Edits to a nanobody against a glutaredoxin-like protein

The target is a glutaredoxin-like protein from the yeast family Saccharomycetaceae, and the binder is a nanobody (VHH).

Target sequence: MIQRVFSRSIHYSRPAQNLNNVRLTLFSKANCGLCTKAKTVLSSVLEEDKYKDKVQLNLIDIDSPNNKEWWDKYCFDIPVLHIENNKSGEISKIFHKMTESEVKDGIHEME

Starting nanobody: EVQLVESGGGLVQPGGSLTLSCAASGSTSGIYIMAWYRQAPGKKRELVAGIMTGGNTVYMDSVKGRFTISRDNAKNSVYLQMNSLRAEDTAVYYCAAIKYTDDDIEMYWGQGTLVTVSS

Computed backbone of the complex, before any changes:
């Protein structure tokens, strides 16, 4: 009677990154070409290995009934990107149009 | 192109009332919001009230309960009923219309109407 014991090697490398403190929020609406362009820029940045799975992106539709406070604030300024440091609560904002370079600079200023 | 024509401004005593009106003409299809802004001397222009085509409204905190925005869709017009007026309500009031196009945000402005609240 022979019992077999299997050991599995687990291979991972997961060092903590300073980017964990950075959160992105995009305020947008449907039927908004500038909002679509902003989402494309953000998707492109956040697919890079440095940022992927480190920097959160939250999307807020300001026309949703639950987001009336954001509609009140931003309905004339869409799209708006908040770049926030989770620890300090500091927020930097980019309005209307944004480039990958501007987004990356904003993330690094907030980390 | 959207043209906006405002009326109803004037001099009023504190506690008084005024109704502002704004009529939109031209390419009014696709307007997302019509709104009233105001600008006091030495201050930035600020949103007072806005109304979506679907009827949702927004008010700045200091005018809630005193001002009412409404619209007449058949006339492409918006109204601002201002009650219980205070000295800090003194400003030039601007009608605005906002469209979100495929490539830009288009804002159209009226010429402004002066509201003076003074005893």
């Amino acid at each position: 009677m022979i019992q077999r014991v299997f050991s599995r090697s687990i291979h991972y490398s997961r060092p903590a990154q300073n980017l964990n403190n950075v959160r992105l929020t995009l305020f947008s609406k449907a039927n908004c070409g500038l909002c679509t362009k902003a989402k494309t820029v953000l998707s492109s940045v956040l697919e890079e290995d440095k940022y992927k799975d480190k920097v959160q992106l939250n999307l807020i539709d300001i026309d949703s009934p639950n987001n009336k406070e954001w509609w009140d604030k931003y309905c004339f300024d869409i799209p708006v990107l908040h770049i926030e440091n989770n620890k300090s609560g500091e927020i930097s904002k980019i309005f209307h149009k944004m480039t990958e370079s501007e987004v990356k600079d904003g993330i690094h200023e907030m980390e | 192109e959207v043209q906006l024509v405002e009326s109803g401004g004037g001099l009023v005593q504190p506690g008084g009332s005024l109704t502002l009106s704004c009529a939109a003409s031209g390419s009014t299809s696709g307007i997302y919001i019509m709104a009233w802004y105001r600008q006091a001397p030495g201050k930035k222009r600020e949103l007072v009230a806005g109304i979506m085509t679907g009827g949702n409204t927004v008010y700045m905190d200091s005018v809630k309960g005193r001002f009412t925005i409404s619209r007449d869709n058949a006339k492409n017009s918006v109204y601002l009923q201002m009650n219980s007026l205070r000295a800090e309500d003194t400003a030039v009031y601007y009608c605005a219309a906002i469209k979100y196009t495929d490539d830009d945000i288009e804002m159209y402005w009226g010429q402004g109407t002066l509201v003076t609240v003074s005893s």

The modelled site on the target combines helical residues, including Leu34, Lys37, Lys68, Trp71 and Asp72, with loop residues such as Lys29, Cys32, Asp63, Cys75 through Ile78, His96 and Lys97. All structures and binding outcomes here are computed rather than measured. Numbering runs sequentially along each chain, without an antibody scheme.

Each variant is made from the best design so far, called the parent, and every edit is on the nanobody. The first parent is the starting sequence, which the model cannot place reliably on the target.

1. With Tyr32Met, the binder is predicted to hold the target less firmly than the parent. The edit replaces an aromatic ring and its hydroxyl in CDR1 with a flexible thioether. Neither design has a dependable pose, so contacts cannot explain the drop, and Tyr32 stays.

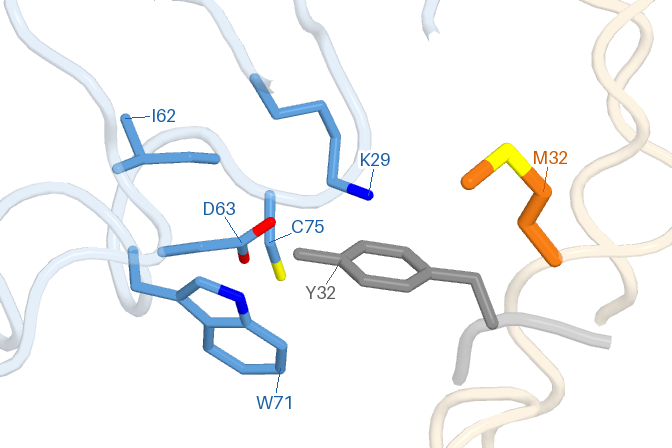
Tyr32Met, with the old side chain in gray, the new one in orange, and target residues Lys29, Ile62, Asp63, Trp71 and Cys75 in blue. The close-ups each come from a single predicted structure, whose polar contacts are dashed; the discussion ignores those that don't recur across predictions.

2. If Asp104Asn/Ile105Trp is tested, it is expected to come out behind the parent. The pair removes a negative charge from CDR3 and puts a bulky indole next door. The binding geometry remains uncertain, and the two effects cannot be separated. Both edits are dropped.

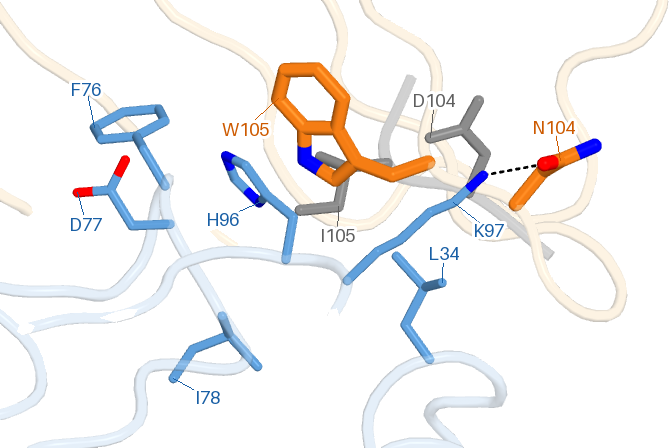
Asp104Asn/Ile105Trp, shown with target residues including Leu34, Phe76, His96 and Lys97.

3. Carrying Ile33Trp, the binder is predicted to bind worse than the parent. Tryptophan may be too large for this CDR1 position, although that is an inference from its shape, since neither design docks convincingly. Ile33 is retained.

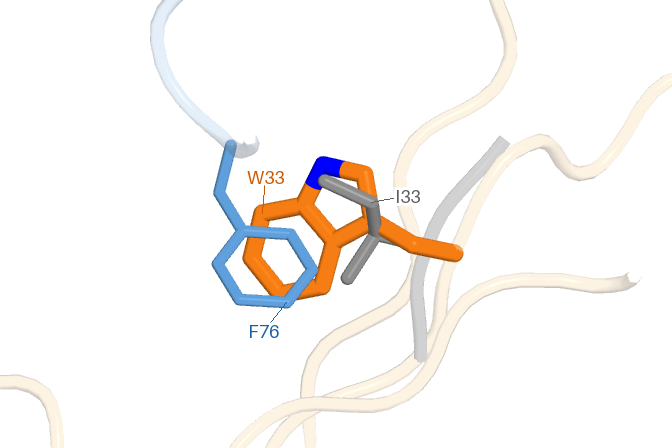
Ile33Trp and target Phe76, with the parent laid onto the variant's pose.

4. With Ile33Val/Tyr100His, the modelled hold on the target is weaker. Valine shortens the CDR1 side chain by one carbon, while histidine gives CDR3 a smaller, more polar ring. Either could reduce the surface available for burial, but there is no trustworthy complex to check this against. The parent stands.

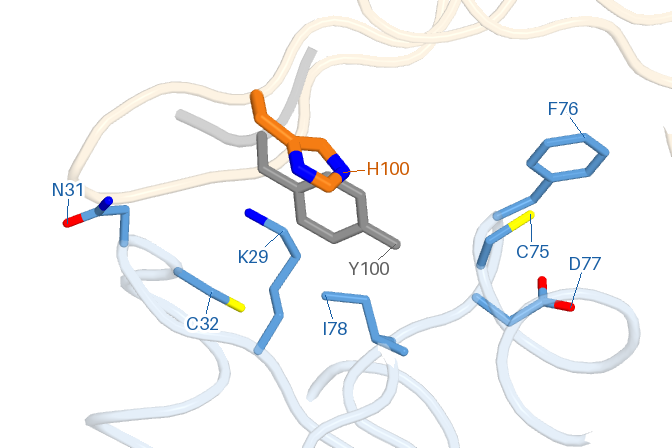
The Tyr100His edit, shown with target residues including Lys29, Cys32 and Ile78.

5. If Ile33Tyr/Met52Tyr is tested, the prediction is that it trails the parent. Two nonaromatic, hydrophobic side chains, in CDR1 and CDR2, become large phenolic ones. Crowding is one possible cause, but the placement is too uncertain to blame either edit, and neither is kept.

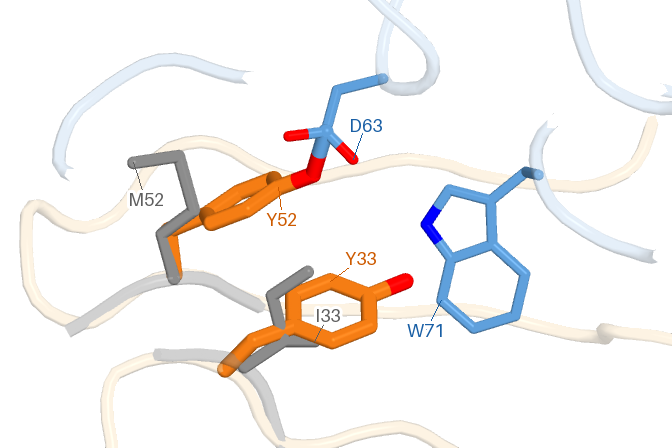
Ile33Tyr/Met52Tyr and target Asp63 and Trp71, with the parent laid onto the variant's pose.

6. Carrying Ile98Leu, the binder is predicted to bind better than the parent. It now adopts a well-defined pose, in which Leu98 of CDR3 rests against target Phe76. Leucine and isoleucine are the same size and similarly hydrophobic, so the likely difference is shape: moving the branch one carbon away from the backbone may fit the phenyl ring better. This variant becomes the parent.

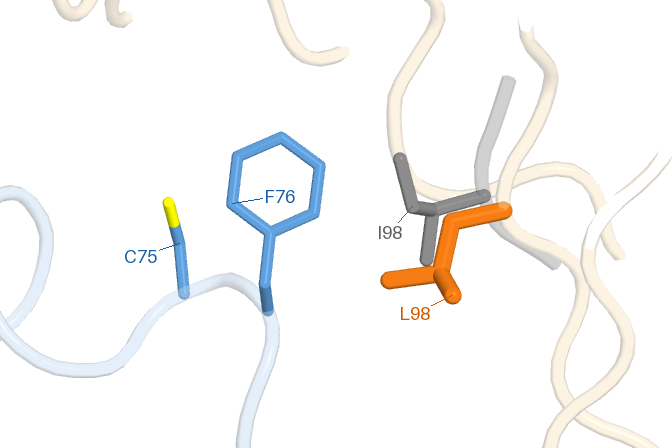
Ile98Leu, shown with target Cys75 and Phe76.

7. With Tyr32Arg, the binder is predicted to hold the target far less firmly. In the parent, Tyr32 lies against target Lys29, Asp63 and Cys75, and hydrogen bonds to Asp63 and Trp71. With arginine, the pose is no longer reliable. Arginine could in principle pair with Asp63, but it lacks the ring and would bring positive charge near Lys29, which may explain the loss. The edit is dropped.

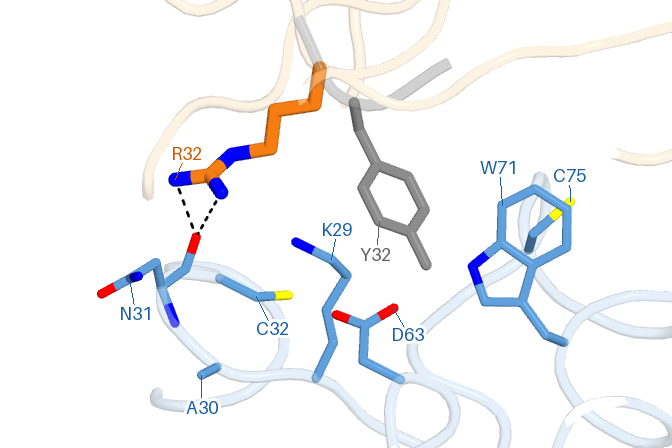
Tyr32Arg, shown with target residues including Lys29, Asp63, Trp71 and Cys75.

8. If Thr57Arg/Leu98Ile is tested, it is expected to fall behind the parent. Beforehand, Thr57 in CDR2 makes a backbone hydrogen bond to target Lys68 and Leu98 touches target Phe76; afterwards, the binder has no settled position. Undoing the helpful leucine edit could be enough to account for this, so the variant says little about arginine at 57. The parent is unchanged.

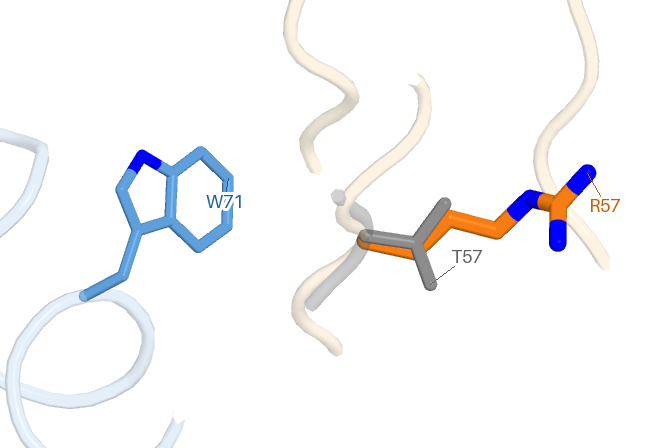
The Thr57Arg edit, shown with target Trp71.

9. Carrying Tyr32Trp/Ala35Pro, the binder is computed to bind much worse than the parent. Both CDR1 residues are at the interface, Tyr32 bonding to target Asp63 and Trp71, and Ala35 meeting target Phe76. Tryptophan adds bulk and lacks the hydroxyl, while proline removes a backbone NH and may distort the strand. Either could explain why the defined pose disappears, and both are discarded.

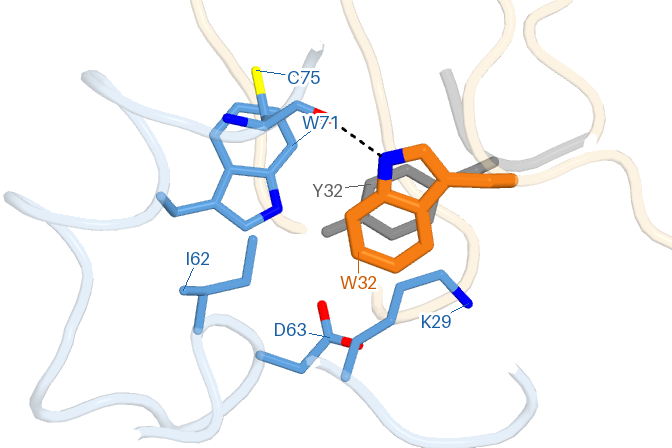
The Tyr32Trp edit, shown with target residues including Lys29, Asp63 and Trp71.

10. With Val58Ile, the binder is predicted to hold the target more firmly. Valine at this CDR2 position contacts target Trp71, and isoleucine keeps that contact while also reaching Asp72. The extra carbon probably fills a little more space against the helix without giving up the beta-branched shape. The new parent carries Val58Ile/Ile98Leu.

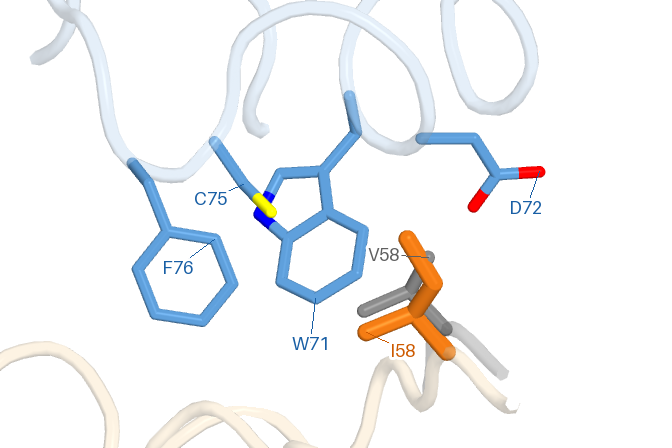
Val58Ile, shown with target Trp71, Asp72, Cys75 and Phe76.

11. If Tyr32Glu is tested, it is expected to come out far behind the parent. Tyr32 still sits against target Lys29 and Asp63, with hydrogen bonds to Asp63 and Trp71, whereas the glutamate variant cannot be placed with confidence. Repulsion from Asp63 is plausible, but both charges fare badly here, so losing the phenol is the simpler explanation. Tyrosine stays.

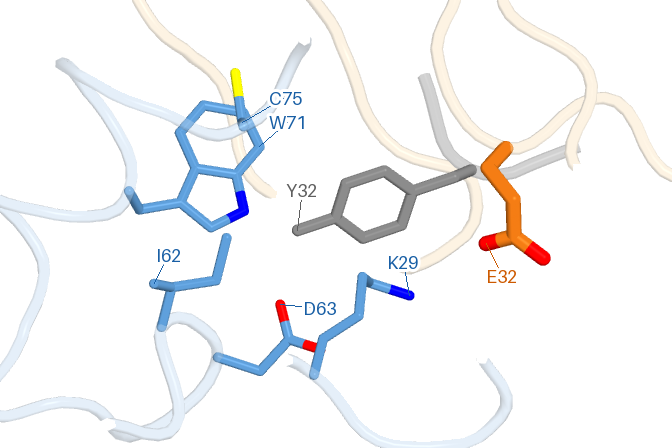
Tyr32Glu, shown with target residues including Lys29, Asp63 and Trp71.

12. Carrying Ile33Phe, the binder is predicted to bind far worse than the parent. Ile33 nestles against target Trp71, Cys75 and Phe76, and phenylalanine leaves the docking unresolved. Together with the earlier tryptophan result, this suggests that hydrophobicity is not enough and that a large, rigid ring fits poorly here. The edit is not kept.

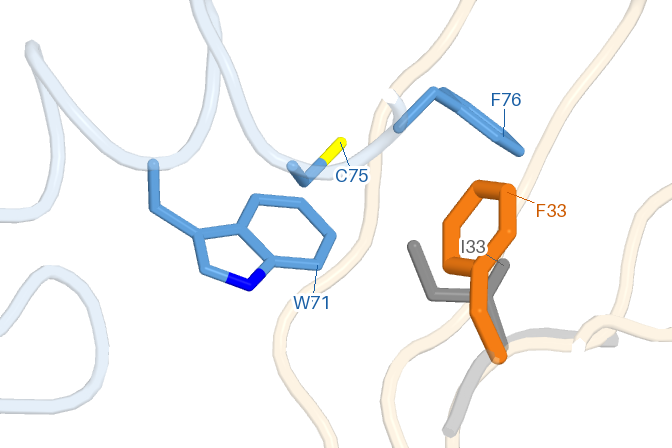
Ile33Phe and target Trp71, Cys75 and Phe76, with the variant laid onto the parent's pose.

13. With Tyr100Arg, the modelled grip is much weaker. Tyr100 in CDR3 lies against target Lys29, Cys32 and Ile78 and hydrogen bonds to the Ile78 backbone. No dependable pose survives the edit. Arginine probably cannot reproduce the ring's fit, and its charge may be unwelcome beside Lys29. The parent keeps Tyr100.

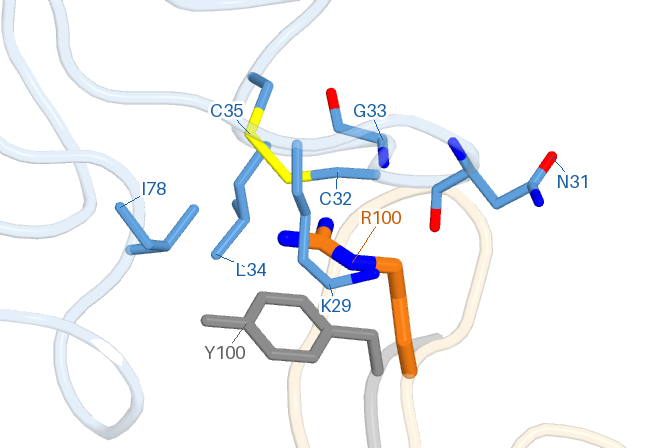
Tyr100Arg and target residues including Lys29, Cys32 and Ile78, with the variant laid onto the parent's pose.

14. If Asp102Tyr is tested, it is expected to come out about level with the parent. Asp102 in CDR3 only grazes target Gly33, Leu34 and Lys37. Tyrosine settles against Gly33 and Lys37, and its backbone hydrogen bonds to that of Leu34. Elsewhere, binder Tyr100 gains hydrogen bonds to the backbone of target Cys75 and Asp77, but binder Asp104 loses its salt bridge to target Lys97. The gains and the loss may cancel, and the edit is not carried forward.

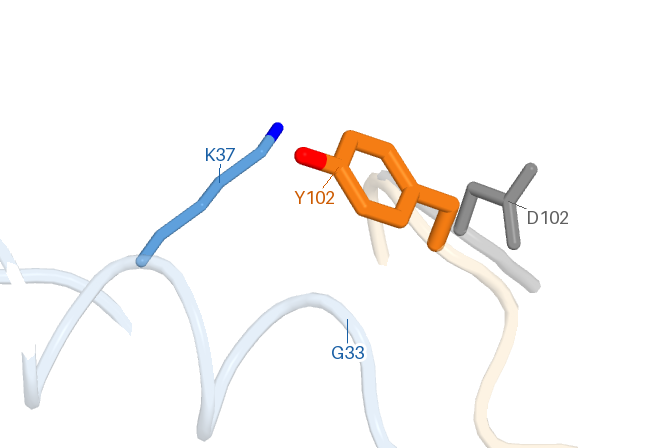
Asp102Tyr, shown with target Gly33 and Lys37.

15. Carrying Ile58Ala/Tyr100Phe, the binder is computed to bind far worse than the parent. Alanine removes most of the side chain that meets target Trp71 and Asp72. Phenylalanine keeps the ring at 100 but lacks the hydroxyl that presumably bonds to the backbone of target Ile78. The pose becomes unreliable, and either edit or both could be responsible. Neither is retained.

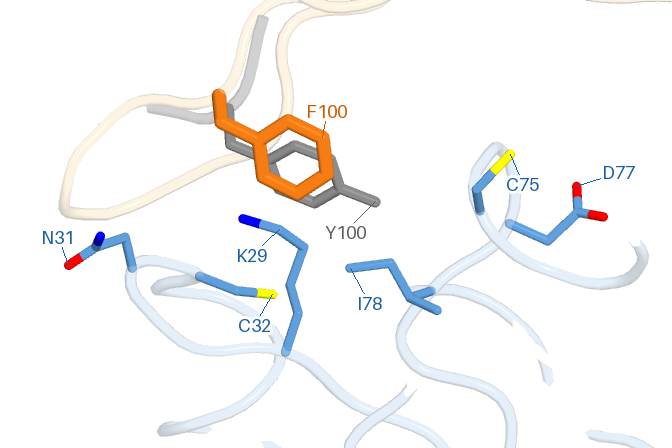
The Tyr100Phe edit, shown with target residues including Lys29, Cys32, Asp77 and Ile78.

16. With Met52Asn/Thr57Glu, the binder is predicted to hold the target far more firmly. In CDR2, Met52 simply rests against target Asp63 and Trp71, whereas asparagine keeps the Trp71 contact and hydrogen bonds to Asp63. Glu57 makes the same backbone hydrogen bond to target Lys68 as threonine. Two contacts lapse, binder Ile33 with target Trp71 and binder Asn56 with target Lys68. An amide probably suits the Asp63 carboxylate better than a thioether, and glutamate may add attraction toward Lys68, though no salt bridge appears. Neither edit is tried alone, so the gain belongs to the pair, and both are kept.

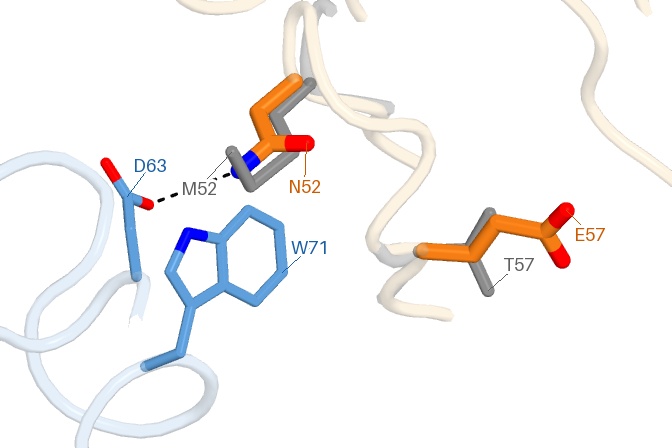
Met52Asn/Thr57Glu, shown with target Asp63 and Trp71.

The best design overall carries Met52Asn/Thr57Glu/Val58Ile/Ile98Leu. It is predicted to bind far better than the start, and its interface is modelled with confidence.

Final nanobody: EVQLVESGGGLVQPGGSLTLSCAASGSTSGIYIMAWYRQAPGKKRELVAGINTGGNEIYMDSVKGRFTISRDNAKNSVYLQMNSLRAEDTAVYYCAALKYTDDDIEMYWGQGTLVTVSS

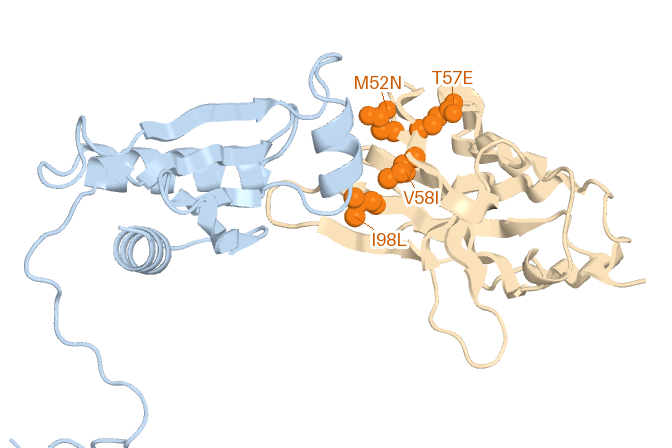
The whole final complex, with the target in pale blue, the binder in pale orange, and side chains that differ from the start as orange spheres.

The predictions favor a binder that covers target Phe76 and Trp71 with closely fitting side chains of modest size. Phe76 is surrounded by binder Ile33, Ala35, Leu98, Met107 and the framework residue Leu47, while Trp71 meets Asn52, Asn56 and Ile58. Small differences in shape count, with leucine preferred to isoleucine at 98 and isoleucine to valine at 58.

Beside that patch, they favor tyrosines at binder positions 32 and 100, each supplying both ring contact and hydrogen bonding, and the polar pair Asn52 and Glu57 in CDR2. In CDR3, Asp103 and Asp104 form salt bridges with target Lys37 and Lys97, and Ile105 contacts target Leu34 and His96, although no variant isolates their contributions.

The predictions argue against putting a charged residue in place of either tyrosine, methionine at 32, or a large aromatic at 33. Proline at 35, alanine at 58, and histidine or phenylalanine at 100 are also suspect, but appear only in paired edits. Extra contact at 102 brings no clear predicted gain, so judge any added contact alongside what changes elsewhere in the interface.